The target is the transcription antitermination protein NusB from Gemmatimonadota.

Target sequence: MLRPESKTRARALQLLCAWELQDRAPLADVASRTVRLCRRGGPQMLEHAEGLAGAVVQDVGALDGLAADASENWRLDRLGVVERNILRIAIRELTDETVMPDPTKSAKVIIDEAVQLAHWFGPVKSPGFVNGVLDRVARSLGRL

Starting binder sequence: MNIDDENVDDEEVEELLKFLREEGPEEFQKLKEEAMEEHPDLKAQIYVIFTSVYAMANGPPNIL

In silico complex, binder last:
Amino acid sequence: MLRPESKTRARALQLLCAWELQDRAPLADVASRTVRLCRRGGPQMLEHAEGLAGAVVQDVGALDGLAADASENWRLDRLGVVERNILRIAIRELTDETVMPDPTKSAKVIIDEAVQLAHWFGPVKSPGFVNGVLDRVARSLGRL
Amino acid sequence: MNIDDENVDDEEVEELLKFLREEGPEEFQKLKEEAMEEHPDLKAQIYVIFTSVYAMANGPPNIL
């Protein structure tokens, strides 16, 4: 059974990707159009997912800056929409412990969850790339 | 495939999963893109449905 927190991250990723593919249309509109696409987890999971995605949207530039600093030779605009938004979610969690309902999260758990999203949603190479970037971000933040 | 409703039922999920298994990820991506283009007002719903089916094939039994 998929943990509620993992479902929250997965739906937040889907919301962010849809948001970005619709030329950054208001996130609340994207969320409201998908609220009924939840068969398990229910309204609380969807509320938490929108909150997490909203926290990312508020600071996208700062989150992208941290990812870019850790990537050295990579440009974020060359990443697929999935990898880009996985990094944003994880970095948001590393920098703000309040965005998830359980505020006590180790950096290793945050990174492991992001790698799992890459396995589920991304290309075959995504998990290794995501792991490498987030390890560097977490070290730069003093979280590892 | 009937995606006009805001809900998606088990039969629709299984049809998409069958398509993914039989036609592969490249054809599945094309189907998603075509559906999003044909139904601009349902782009978010289509994106969530298709990416959830894709994720189900890679691991979790039900991400919807």
């Amino acid at each position: 059974m998929l943990r509620p927190e993992s479902k929250t991250r997965a739906r937040a990723l889907q919301l962010l990707c849809a948001w970005e593919l619709q030329d950054r249309a208001p996130l609340a509109d994207v969320a409201s159009r998908t609220v009924r696409l939840c068969r398990r987890g229910g309204p609380q999971m969807l509320e938490h997912a929108e909150g997490l995605a909203g926290a990312v949207v508020q600071d996208v530039g700062a989150l992208d800056g941290l990812a870019a600093d850790a990537s050295e030779n990579w440009r974020l605009d060359r990443l697929g929409v999935v990898e880009r938004n996985i990094l944003r979610i994880a970095i948001r969690e590393l920098t703000d412990e309040t965005v998830m309902p359980d505020p006590t999260k180790s950096a290793k758990v945050i990174i492991d969850e992001a790698v799992q999203l890459a396995h589920w949603f991304g290309p075959v190479k995504s998990p290794g790339f995501v792991n490498g970037v987030l390890d560097r971000v977490a070290r730069s933040l003093g979280r590892l | 495939m009937n995606i006009d409703d805001e809900n998606v039922d088990d039969e629709e999920v299984e049809e998409l999963l069958k398509f993914l298994r039989e036609e592969g990820p490249e054809e599945f991506q094309k189907l998603k893109e075509e559906a999003m283009e044909e139904h601009p007002d349902l782009k978010a719903q289509i994106y969530v449905i298709f990416t959830s089916v894709y994720a189900m094939a890679n691991g979790p039994p039900n991400i919807l």

Every structure and outcome described here is a computed prediction, and no binding has been measured.

## Variant 1

E6K, Y47E, Y54F and G59I together are strongly disfavored by the calculation. No reliable complex emerges, so only the old contacts offer clues. Binder E6 forms a salt bridge with target R36, which lysine could repel, and binder Y47 rests on target C17, A18 and L21, a nonpolar patch that probably suits glutamate poorly. No single change can be blamed, and the starting design stays.

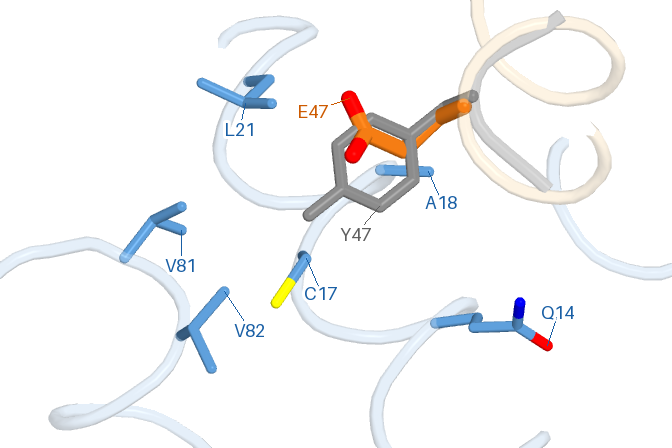
Y47E laid onto the earlier design's pose, with the old side chain gray, the new one orange and target Q14, C17, A18, L21, V81 and V82 blue. Here and below, any dashes link polar atoms that lie close in one sampled model; the text counts only contacts that most of the models share.

## Variant 2

Q45E leaves the prediction about level and is not kept. In the binder's third helix, glutamate still lies against target R33 and L37, but trades a hydrogen bond to the R33 backbone for salt bridges with R33 and R36. The gain and loss may cancel.

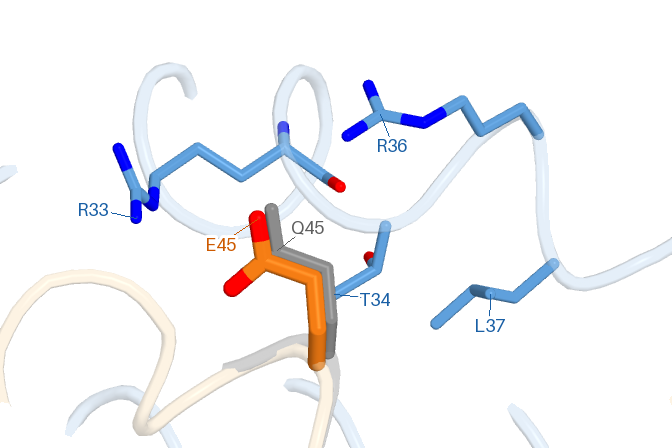
Q45E beside target R33, T34, R36 and L37.

## Variant 3

E6Q with P60V gives a better predicted binder, and both loop changes carry forward. Binder position 6 gives up its salt bridge with target R36, while valine at 60 touches target L2 and W120 just as proline does. These contacts do not explain the gain.

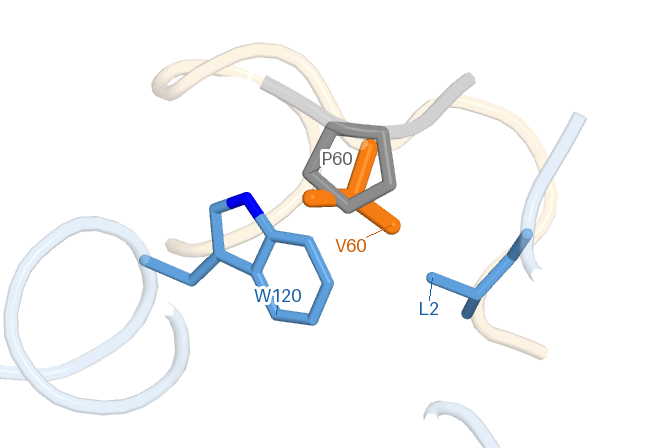
P60V beside target L2 and W120.

## Variant 4

T51L is neither favored nor disfavored, so threonine stays. This third-helix position loses its hydrogen bond to target Q14, and leucine instead leans on Q14 and C17 while still touching F121. The added packing may offset that loss and others, including the bond from the binder's V48 backbone to target Q14.

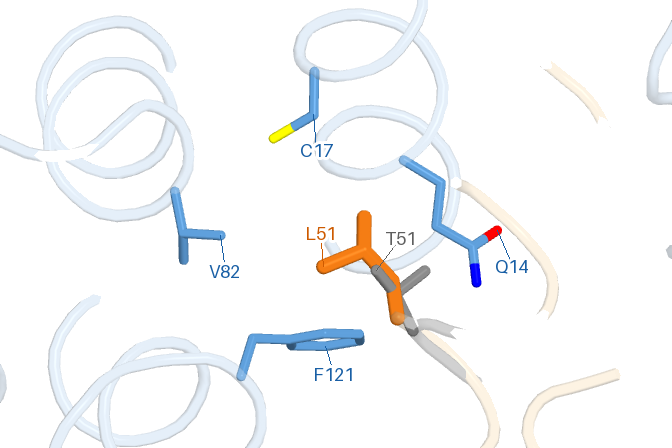
T51L among target Q14, C17, V82 and F121.

## Variant 5

D41F and L64A make a poorer predicted binder and are dropped. Binder loop position 41 keeps its backbone hydrogen bond to target R33. In the binder's tail, positions 62 and 64 both lose backbone bonds to target K7, and binder K43 leaves target Q22. A looser tail may contribute, though the two changes cannot be separated.

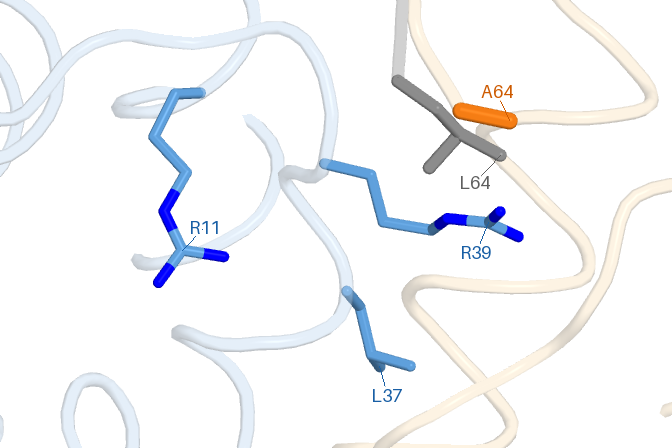
L64A near target R11, L37 and R39.

## Variant 6

N58F is strongly disfavored and is set aside. Binder N58, at the end of the third helix, sits against target W120 and hydrogen bonds to its backbone. With phenylalanine, the binder cannot be placed with confidence. The ring cannot make that bond and may also be too bulky here.

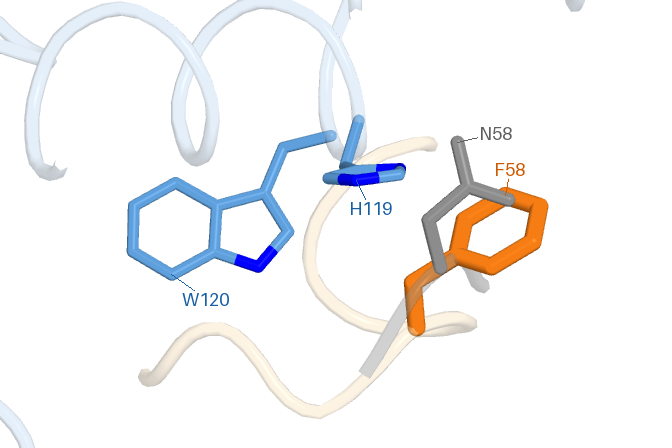
N58F with target H119 and W120.

## Variant 7

Y47M with L64E comes out about even with the best design so far, and neither is kept. Methionine covers target C17, A18 and L21 as tyrosine does, suggesting that this patch does not require an aromatic ring. The binder's last residue switches its backbone hydrogen bond from target K7 to R40. Elsewhere, new packing on target L21 and Q22 may balance lost hydrogen bonds.

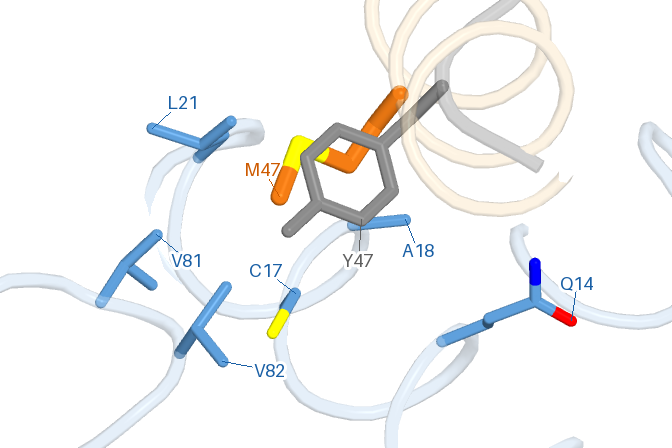
Y47M among target Q14, C17, A18, L21, V81 and V82.

## Variant 8

N7M, D10N, I49A and N58D yield a far poorer predicted binder and are discarded. There is no dependable pose to inspect. D10N removes the charge that pairs with target R39, and I49A shortens a side chain resting on target L37. N58D removes the amide that can donate a hydrogen bond to the target's W120 backbone. Any of these could matter.

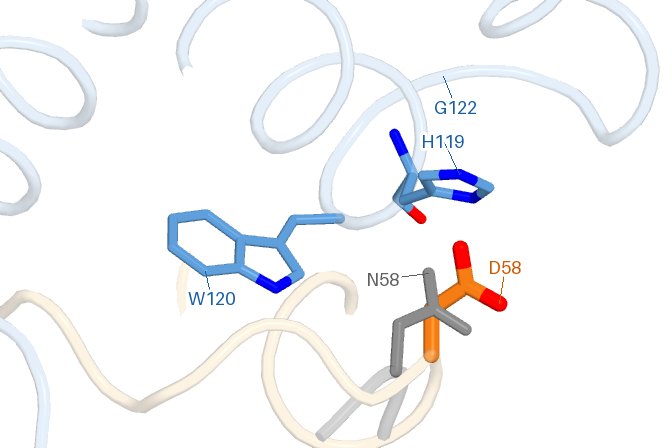
N58D laid onto the earlier design's pose, with target H119, W120 and G122.

## Variant 9

V8W with Y54M is heavily disfavored, and neither is retained. Binder Y54, in the third helix, lies against target W120 and F121, whereas methionine only grazes W120. Neighboring binder A55 also loses target W120. Thinner coverage of this aromatic pair plausibly outweighs new backbone hydrogen bonds from binder W8 to target R39 and binder I63 to target R11.

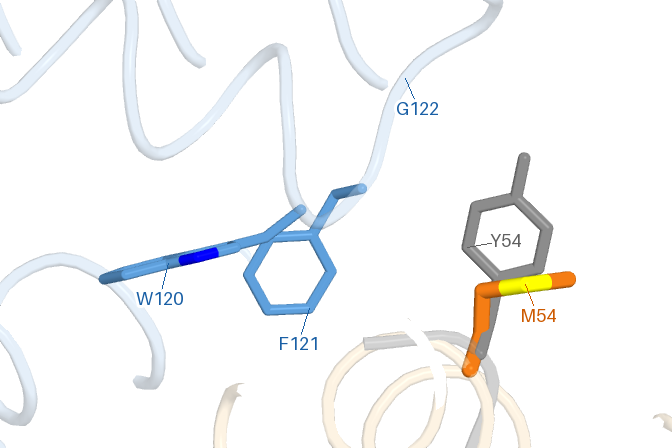
Y54M beside target W120, F121 and G122.

## Variant 10

A44W, V48Y, N58M and V60M are disfavored as a set and are not kept. The larger binder side chains at 44, 48 and 60 all reach more of the target. However, binder positions 58 and 45 lose their hydrogen bonds to the backbones of target W120 and R33, respectively. Extra packing seems not to repay those losses, although no change is tested alone here.

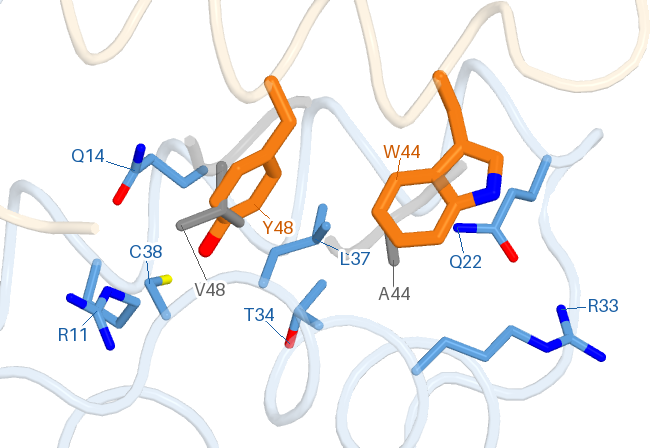
V48Y and A44W among target R11, Q14, Q22, R33, T34, L37 and C38.

## Variant 11

Y54Q and I63E produce a poorer predicted binder and are dropped. Binder Q54 hydrogen bonds to the target's F121 backbone instead of covering W120 and F121. In the tail, binder E63 leaves target F121 for contacts that include a salt bridge with target K7. The new polar contacts appear to be a poor exchange for packing on the aromatic pair.

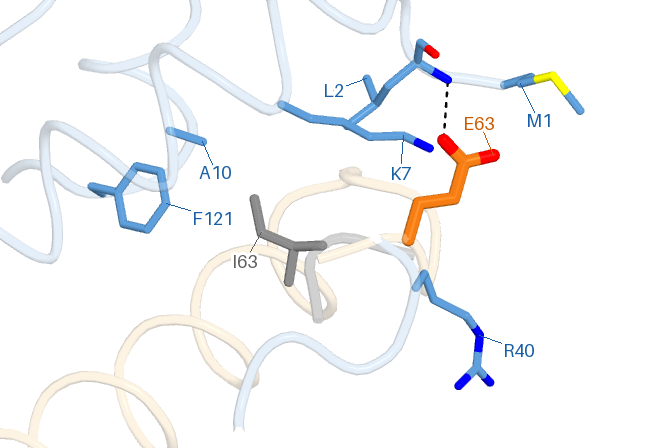
I63E among target M1, L2, K7, A10, R40 and F121.

## Variant 12

D41E with K43A is favored by the calculation and becomes the best design so far. Local contacts do not explain this: binder position 41 loses its backbone bond to target R33, and alanine at 43 hardly reaches target Q22. The benefit may lie elsewhere, as binder D10 gains a salt bridge with target R40, binder V8 a backbone bond to target R39, and binder P61 a contact with target L2.

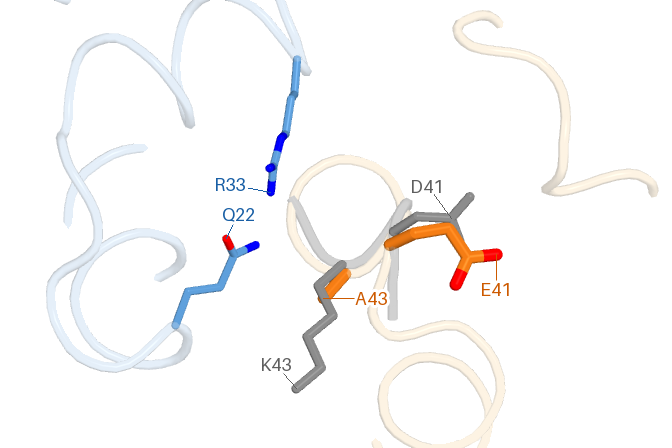
K43A and D41E near target Q22 and R33.

## Variant 13

Y47W and T51I make a much poorer predicted binder, so neither carries forward. The complex is too uncertain to read. Tryptophan may crowd the patch formed by target C17, A18 and L21, and isoleucine cannot make threonine's hydrogen bond to target Q14. Since T51L loses that bond without a clear penalty, its loss alone is an unlikely explanation.

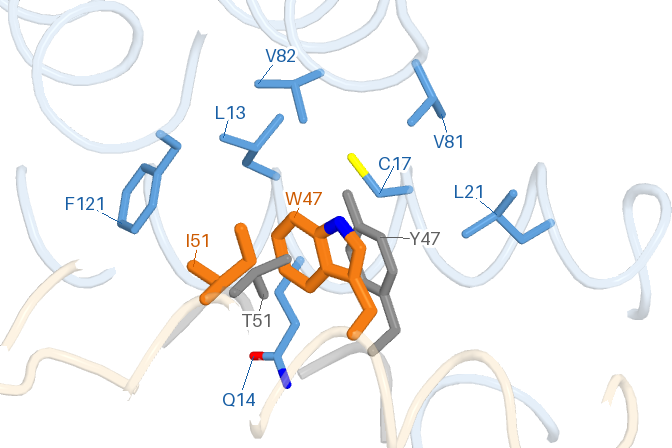
Y47W and T51I with target L13, Q14, C17, L21, V81, V82 and F121.

## Variant 14

V60M on its own is favored and is kept. In the binder's tail loop, valine touches target L2 and W120, while methionine spans W120 and F121. Its longer, flexible side chain probably fits the aromatic pair better. Binder I63 also gains contacts with target K7 and M45. The setback in variant 10, which includes V60M, therefore likely comes from the accompanying changes.

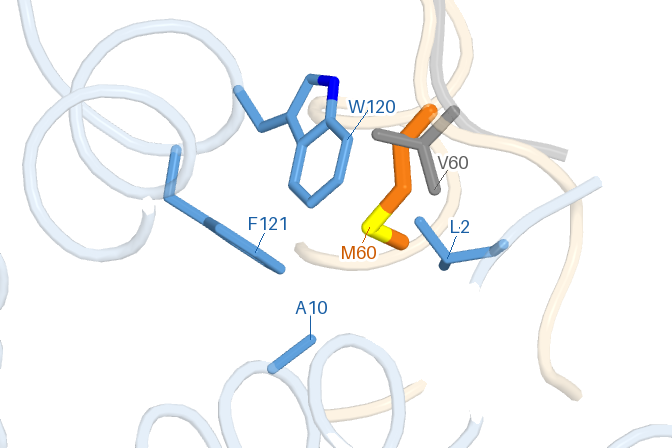
V60M beside target L2, A10, W120 and F121.

## Variant 15

T51K gives a poorer predicted binder, and threonine stays. Lysine reaches target V82 but abandons both the hydrogen bond to target Q14 and the contact with F121. Binder Q45 also lets go of target R33. Leucine is tolerated at 51 while touching both Q14 and F121, so lysine's charge or length is the likelier problem.

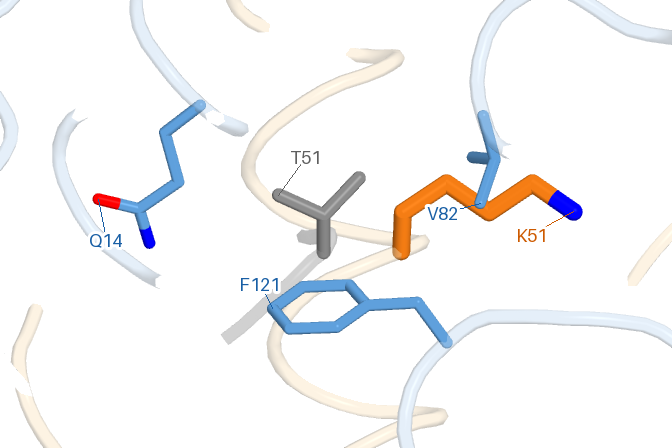
T51K among target Q14, V82 and F121.

## Variant 16

D5Y, D9S, A43K and Y47V together give a better predicted binder, and all carry forward. The restored binder K43 again meets target Q22, and the compact V47 keeps target C17 and A18 while releasing Q14 and L21. Binder Y5 only brushes target L37, and binder S9 has no lasting contact. Binder M60 adds target L2, and binder L64 adds a hydrogen bond to target R40. The helix and tail may settle better, but no one change can take the credit.

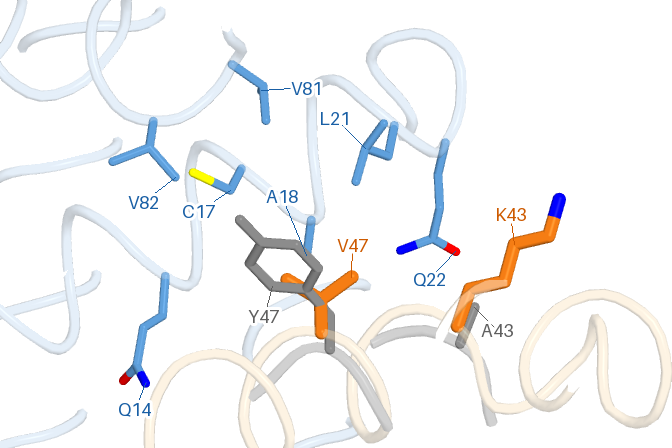
Y47V and A43K among target Q14, C17, A18, L21, Q22, V81 and V82.

## Variant 17

A55L with L64Q is strongly disfavored and is not kept. No trustworthy pose results. Binder A55 sits against target W120 and F121, where leucine may not fit. Binder L64 bonds to target R40 through its backbone, which glutamine could also do, so crowding at 55 is the more plausible cause, though unproven.

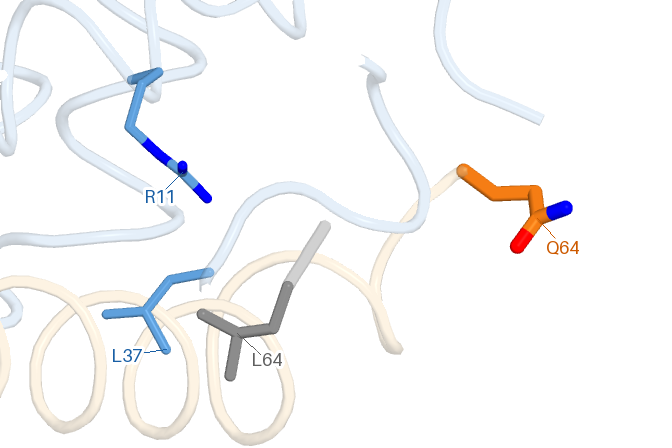
L64Q laid onto the earlier design's pose, with target R11 and L37.

## What the predictions favor

Variant 16 is the best design overall and a far better predicted binder than the start, from which it differs by D5Y, E6Q, D9S, D41E, Y47V and P60M.

Final binder sequence: MNIDYQNVSDEEVEELLKFLREEGPEEFQKLKEEAMEEHPELKAQIVVIFTSVYAMANGMPNIL

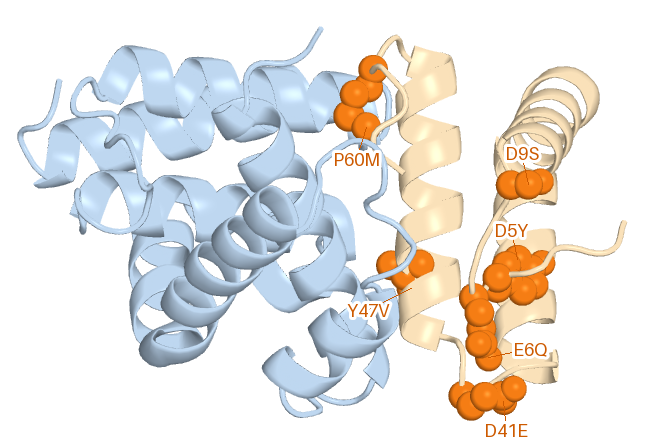
The final complex, with the target pale blue, the binder pale orange and side chains that differ from the start as orange spheres.

The binder's third helix and tail carry most of the modelled interface. The predictions favor covering target W120 and F121 with an aromatic residue at binder position 54, a small one at 55 and methionine at 60, with asparagine at 58 bonding to the target backbone. Single changes support the choices at 58 and 60, while those at 54 and 55 rest on combined changes.

Along the helix, the favored design sets a nonpolar side chain at 47 against target C17 and A18, and valine suffices. Binder V48 and I49 cover target L37, binder T51 and S52 hydrogen bond to target Q14, and binder Q45 bonds to the target's R33 backbone. Leucine at 51 and glutamate at 45 are tolerated. Outside this helix, acidic binder D10 pairs with target R39 and R40.

The predictions argue against phenylalanine at binder position 58 and lysine at 51. Less certainly, they discourage glutamate or tryptophan at 47, added bulk at 55, and trading packing on the target's aromatic pair for polar contacts.